Engineer: The target is an ABM domain-containing protein from Burkholderiaceae: MAEVFAIAISVAKPGFEEKLADALDALLAPTHKEKGILEYEMYRDMRESRCFVFIERWENEETFNAHCNAPHINVYLERTKGWVESNKIHVLRKGK

The starting minibinder is: MTAEEVLDFVEQTQLQINNVRNKKITVENAEAAYEVLKDFYKEAVREVAGQDDPKAKALVKLMKKKLKELKKAIKEGEKREAREANQ

Here is the predicted structure of the unmutated complex.
């Protein structure tokens, strides 16, 4: 099965940037222990400090979907629902 | 830190306790959830540090108690999985 690439973009509401940053950072260690994890790195947009970007690579769609439904992801989402202005995820393959 | 935030924490932690004990999630998944919940608790501790607010400190103590319960449930699950692997 083909590897899955994803870019997940989270934008904090004004005033919640550091709270969201801390919550997102807390996902790194548990996620790196997940079956199928290849890359899982968080970046902060240099021009918009409320914007956080995950660059992800997973062995296949099954392991990516398992991550999206994992308990630690659900805990994170519930904890941060009032802090997030928007979430967007691009699930990618190589272009053209 | 608000009472609502602590209630949400307790509910989420109790859900993970129940789920790992009832085999609705794996021990590995419960450990991952524990790490995220522990981080939340550590931030709550930092928020109340230096405050003379008995209510806030009591709420943080409740969070710690629920985390200990989850860790216990995870250890129970680890022993269960070890026994099942030997059958």
């Amino acid at each position: 099965m083909a590897e899955v690439f994803a870019i997940a973009i989270s934008v904090a509401k004004p005033g919640f940037e550091e709270k969201l940053a801390d919550a997102l950072d807390a996902l790194l260690a548990p996620t790196h222990k997940e079956k199928g994890i290849l890359e899982y790195e968080m970046y902060r947009d240099m021009r918009e400090s409320r914007c956080f970007v995950f660059i992800e690579r997973w062995e296949n769609e099954e392991t990516f979907n398992a991550h999206c439904n994992a308990p630690h992801i659900n805990v994170y989402l519930e904890r941060t629902k009032g802090w997030v202005e928007s979430n967007k995820i691009h699930v990618l393959r190589k272009g053209k | 830190m608000t009472a609502e935030e602590v209630l949400d924490f307790v509910e989420q932690t109790q859900l993970q306790i129940n789920n790992v004990r009832n085999k609705k999630i794996t021990v590995e998944n419960a450990e991952a959830a524990y790490e995220v919940l522990k981080d939340f608790y550590k931030e709550a501790v930092r928020e109340v540090a230096g405050q003379d607010d008995p209510k806030a400190k009591a709420l943080v103590k409740l969070m710690k108690k629920k985390l200990k319960e989850l860790k216990k449930a995870i250890k129970e699950g680890e022993k269960r999985e070890a026994r099942e692997a030997n059958q």

Analyst: Every structure and outcome here is a computed prediction rather than a measurement.

Engineer: In the binder, helix 1's Q16 grazes target P71 and V75, while helix 2's D39 rests on target A26 and salt-bridges R79. Would Q16W+D39W bind better or worse?

Analyst: Far worse, by prediction, with no reliable pose. Two bulky rings may crowd the interface, but neither can be singled out.

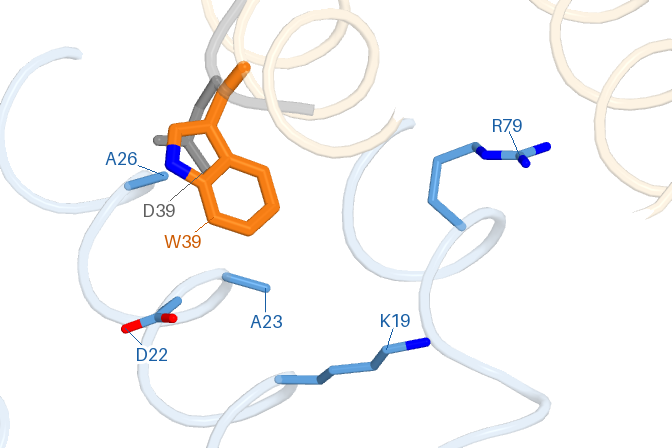
D39W near target A26 and R79, with the old side chain gray, the new one orange and target residues blue. Dashes in these pictures mark polar contacts in a single prediction; only those that persist from model to model count as bonds in the text.

Engineer: Binder L37, in helix 2, sits against target V75. Is L37V a keep, a cut or indifferent?

Analyst: Cut; predicted binding worsens sharply, and the pose becomes uncertain. Valine may be too short to reach V75, and it suits helices less.

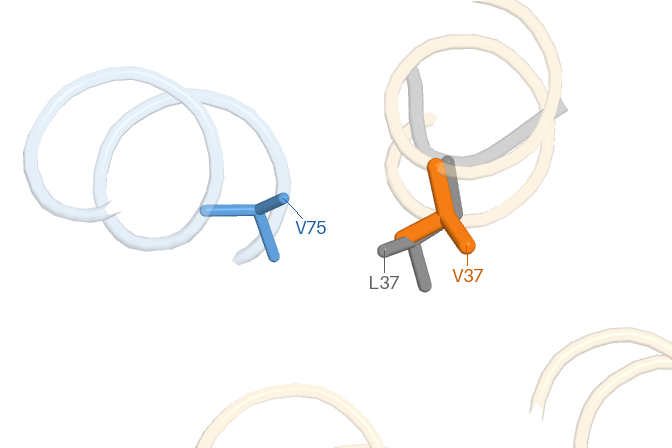
L37V beside target V75.

Engineer: Helix 2's F40 lies against target R79. Does F40E favour binding?

Analyst: It strongly disfavours predicted binding, leaving no dependable pose. An opposite charge apparently cannot replace a ring lying along the arginine.

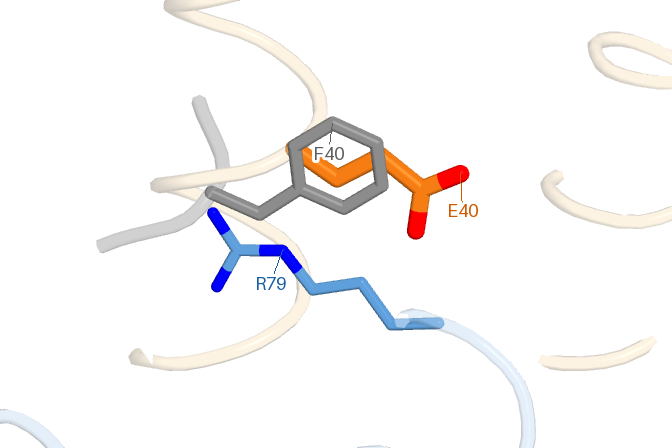
F40E beside target R79.

Engineer: Binder A33, also in helix 2, touches target P71. Would A33H be worth keeping?

Analyst: No, modelled binding declines steeply. No clear pose emerges, perhaps because histidine needs more room than this spot offers.

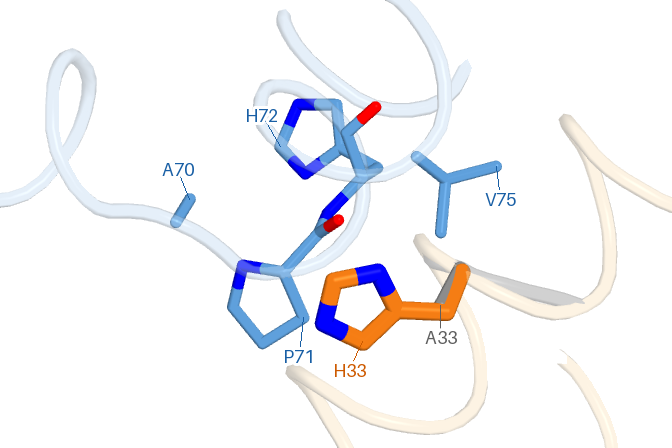
A33H laid onto the earlier design's pose, near target P71 and H72.

Engineer: Helix 2's V36 nestles against target H72 and V75. Do we lose affinity with V36R?

Analyst: Yes, predicted affinity falls heavily, with no trustworthy pose. A long, charged side chain probably fits poorly where valine packed.

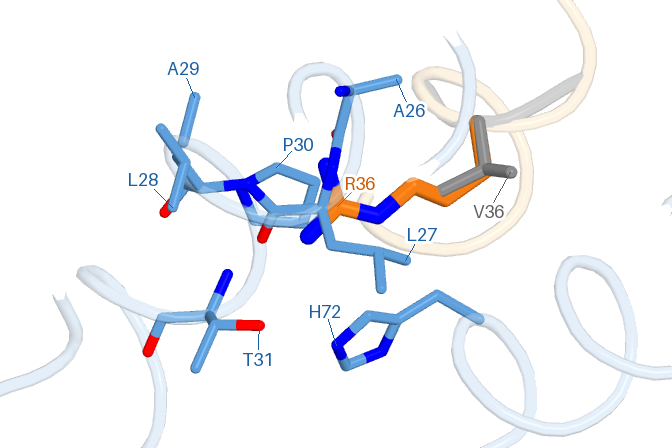
V36R laid onto the earlier design's pose, near target L27, P30 and H72.

Engineer: Helix 2's A32 touches target H72, and binder D39 still meets target A26 and R79. Is A32G+D39F better or worse?

Analyst: Far better in prediction, making this mutant the running best. G32 only brushes target P30 and H72, while F39 covers target D22, A23 and A26. Binder F40 gains target A23, and target R79 gains packing from binder F9 and a backbone hydrogen bond with binder E5. Covering the alanines with a nonpolar ring plausibly helps, though glycine may contribute too.

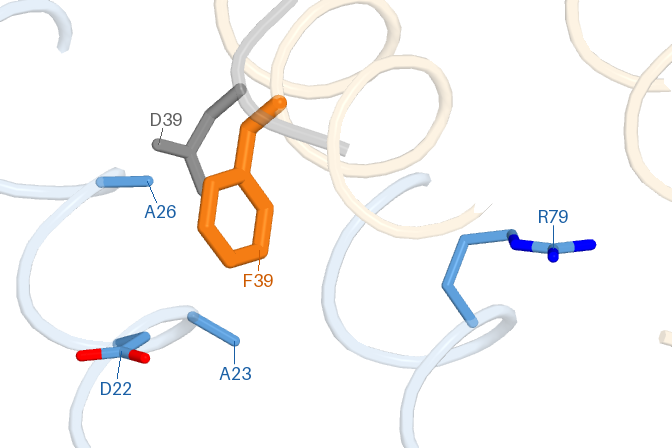
D39F among target D22, A23, A26 and R79.

Engineer: With binder F39 on that patch, what is your call on F39Y?

Analyst: Cut; predicted binding worsens. Tyrosine touches the same three residues, so the contacts don't explain it. Its hydroxyl may be costly to bury.

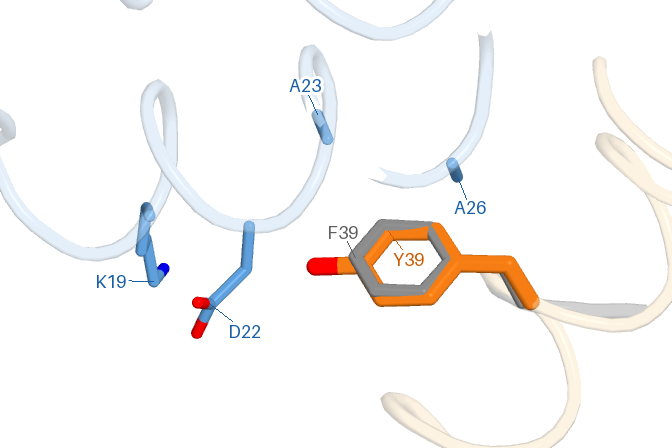
F39Y near target D22, A23 and A26.

Engineer: Helix 2's E35 salt-bridges target K33. Does changing it along with that ring, as E35L+F39I, favour binding?

Analyst: It greatly disfavours computed binding. L35 makes no lasting contact and I39 retains only target A26, although binder Q12 gains target V75. The lost bridge, the reduced coverage or both could be responsible.

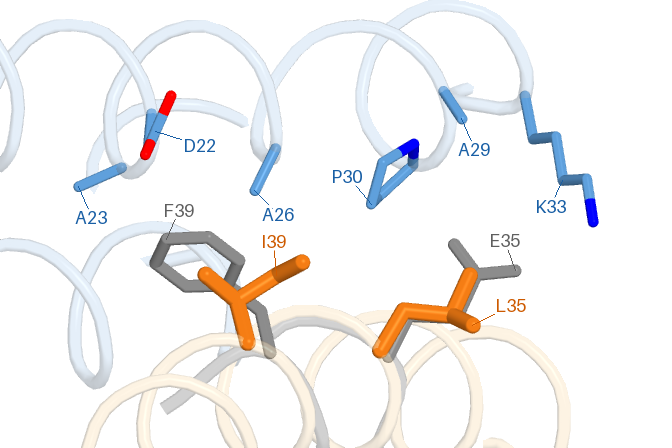
E35L+F39I near target A23, A26 and K33.

Engineer: Binder N18, in helix 1, has no consistent target contact. Is N18D worth adopting?

Analyst: Not especially; predicted binding barely changes, so N18 stays. Aspartate finds no partner either, which probably explains the indifference.

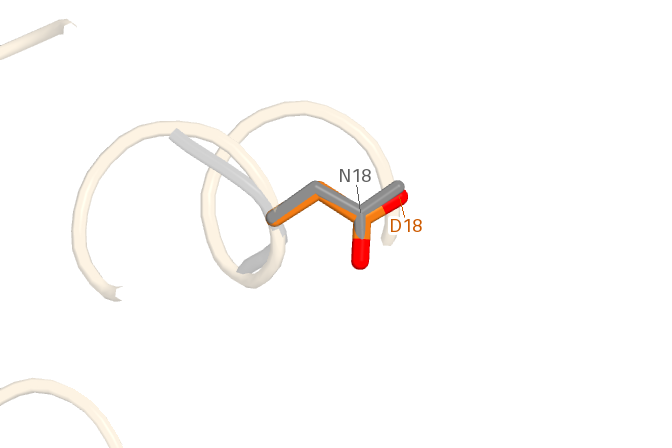
N18D, with no target residue close enough to draw.

Engineer: Binder Q16 only skims target P71 and V75. Does Q16M cost affinity?

Analyst: No, expected affinity holds. M16 settles against target P71 and binder Q12 against target V75, but these contacts seem to add little. Q16 stays.

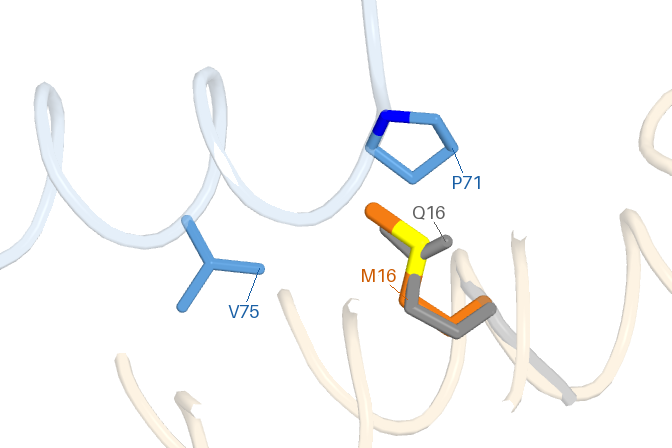
Q16M beside target P71 and V75.

Engineer: Helix 1's E5 has that backbone hydrogen bond with target R79. Would E5Y bind better or worse?

Analyst: Neither; it is predicted to be similar, so E5 stays. Tyrosine keeps the bond, adds another and leans on R79. The contacts don't explain why that brings no gain.

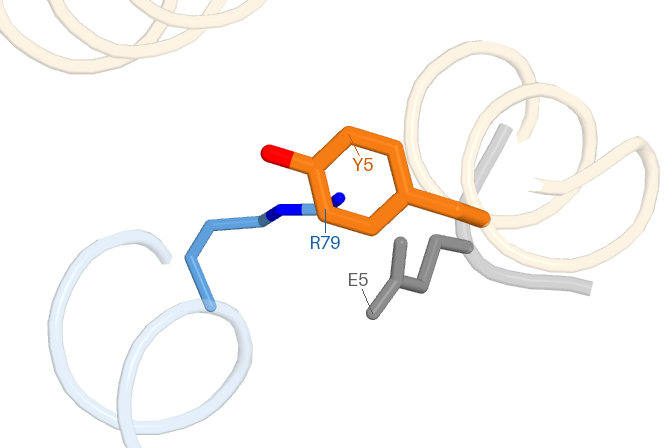
E5Y beside target R79.

Engineer: Binder E35 pairs with target K33, and binder V36 now touches target H72, V75 and Y76. Keep or cut E35I+V36W?

Analyst: Cut; modelled binding is far worse, without a credible pose. Tryptophan may overfill valine's space, but the acid that paired with K33 goes too.

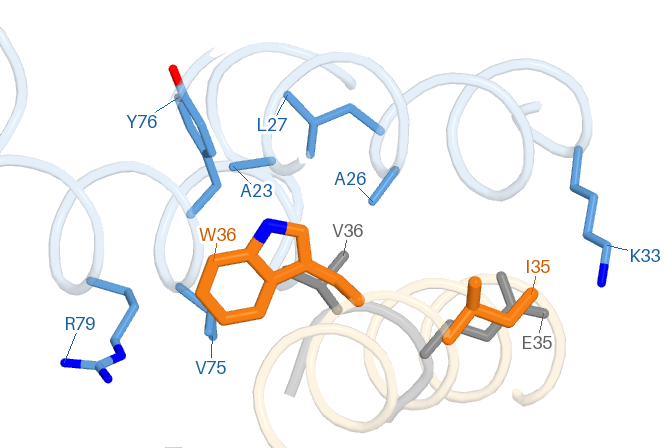
E35I+V36W near target K33, V75 and Y76.

Engineer: Binder N29, in helix 2, rests on target P71. Does N29Q favour binding?

Analyst: It favours predicted binding, and this mutant becomes the running best. Q29 also touches P71, so the contacts offer no explanation; its extra length may ease the fit.

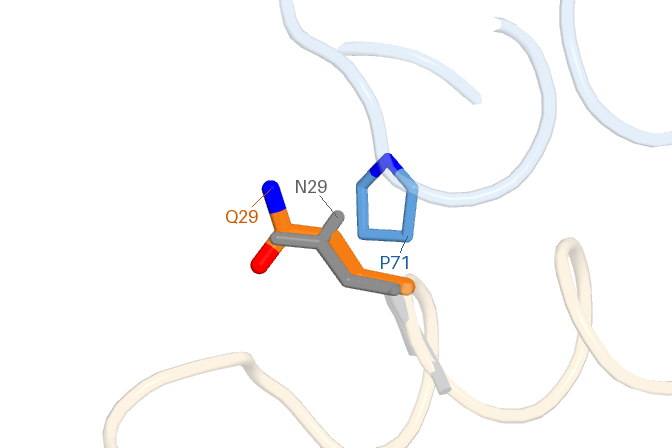
N29Q beside target P71.

Engineer: Binder F40 now lies against target R79, T80 and W83. Is F40W worth keeping?

Analyst: Not especially; computed binding hardly moves, so F40 stays. W40 meets target V75 and R79, while R79 loses its links to binder E5, D8 and F9. The larger ring may offset those losses.

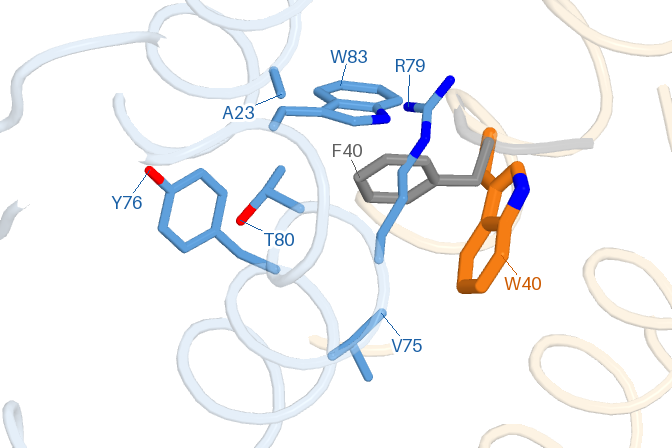
F40W among target V75, R79, T80 and W83.

Engineer: I25, in a binder loop, touches target P71. Do we lose affinity with I25N?

Analyst: No, predicted affinity is kept. Asparagine only grazes P71, suggesting this packing is dispensable. The running best is unchanged.

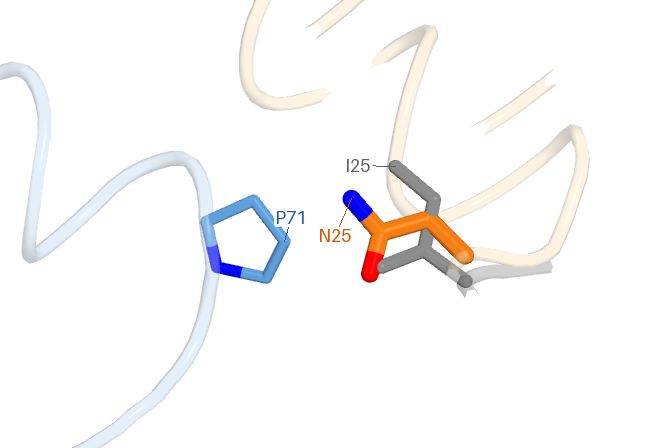
I25N beside target P71.

Engineer: Back at binder F40, against target R79, T80 and W83, is F40D better or worse?

Analyst: Far worse, by prediction. D40 touches and salt-bridges R79 but loses T80 and W83. R79 also trades its earlier links to binder E5, D8 and F9 for an E5 salt bridge and packing from binder M1. As with F40E, charge seems a poor substitute for a ring.

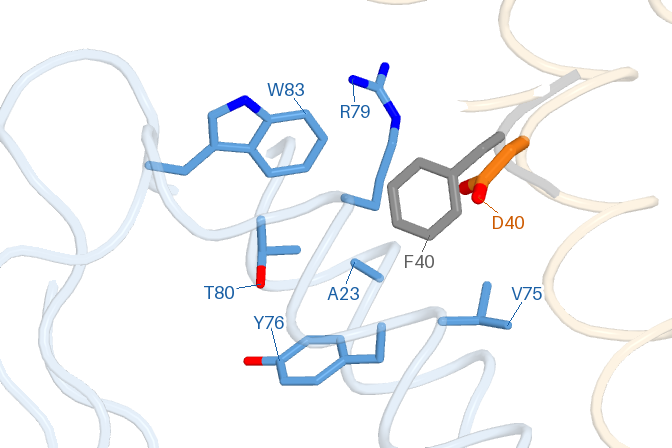
F40D among target R79, T80 and W83.

Engineer: Binder I25 still rests on target P71. What is your call on I25K?

Analyst: Cut; expected binding worsens. Lysine keeps the contact, leaving the cause unclear. Since neutral asparagine is tolerated, charge or length may matter.

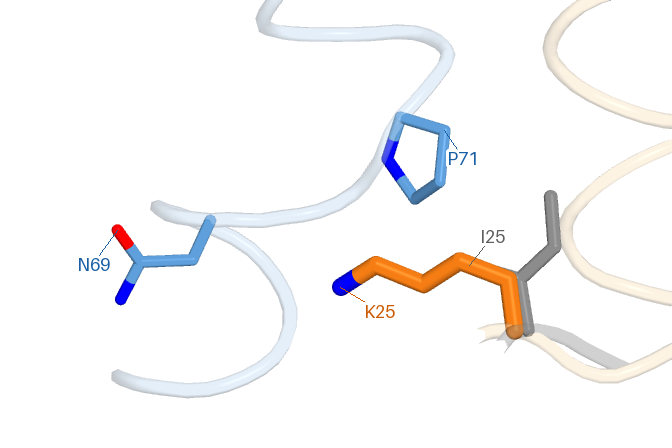
I25K near target N69 and P71.

Engineer: Binder Q29 touches target P71, and binder F39 covers target D22, A23 and A26. Does Q29D+F39D favour binding?

Analyst: It strongly disfavours modelled binding. D29 keeps P71, but D39 holds only A26. Binder Q16 gains target V75, while binder E5, D8 and F9 lose their links to target R79. Uncovering the patch and putting an acid near target D22 may hurt, though Q29D could share the blame.

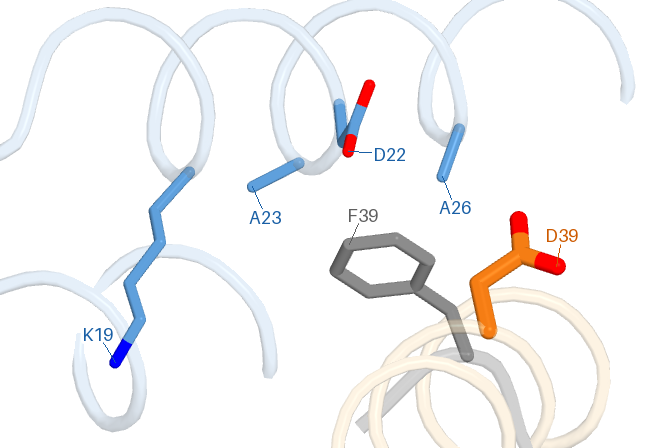
F39D near target D22, A23 and A26.

Engineer: Helix 1's F9 leans on target R79. Would F9L be worth keeping?

Analyst: Yes, predicted binding improves, giving a new running best. L9 only skims R79, which loses its salt bridge to binder D8 and swaps its backbone bond with binder E5 for a salt bridge. Binder F40 gains target V75, binder E47 pairs with target K19, and binder V36 loses target Y76. The smaller side chain may let the interface settle differently.

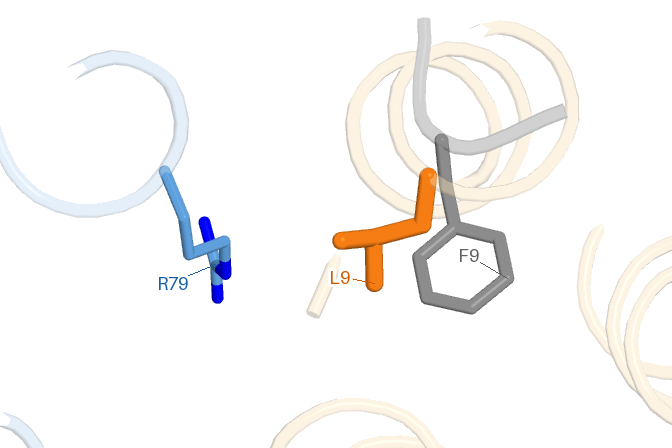
F9L beside target R79.

Engineer: Which design is best overall?

Analyst: F9L+N29Q+A32G+D39F, predicted to bind far better than the start, with a confidently modelled interface: MTAEEVLDLVEQTQLQINNVRNKKITVEQAEGAYEVLKFFYKEAVREVAGQDDPKAKALVKLMKKKLKELKKAIKEGEKREAREANQ

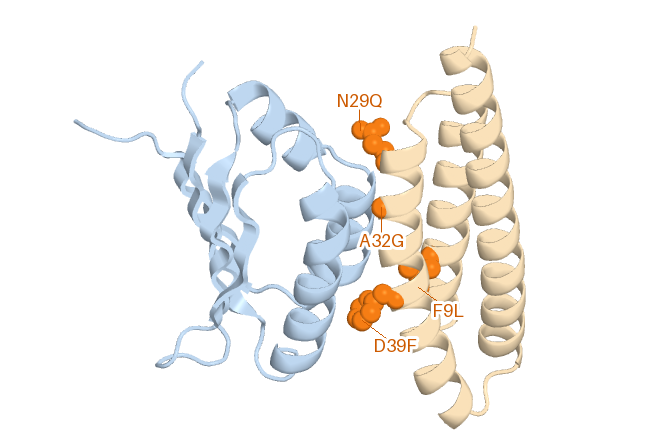
The final complex, target pale blue and binder pale orange, with side chains that differ from the start as orange spheres.

Engineer: What does this target want from a binder?

Analyst: The predictions favour a largely nonpolar face on binder helix 2. That means phenylalanine at 39 over target D22, A23 and A26, and an aromatic at 40, where phenylalanine meets target A23, V75, R79 and W83. They also favour compact valine at 36 against target H72 and V75, leucine at 37 on V75, and small alanine at 33 with glutamine at 29 on target P71. In helix 1, leucine is preferred to phenylalanine at 9. Binder E5, E35 and E47 pair with target R79, K33 and K19 respectively, though no bridge's value is isolated.

The predictions argue against acids at binder position 40, tyrosine at 39, valine at 37, bulk at 33 or 36, and lysine at 25. Extra contacts at 5 or 16 bring no predicted gain.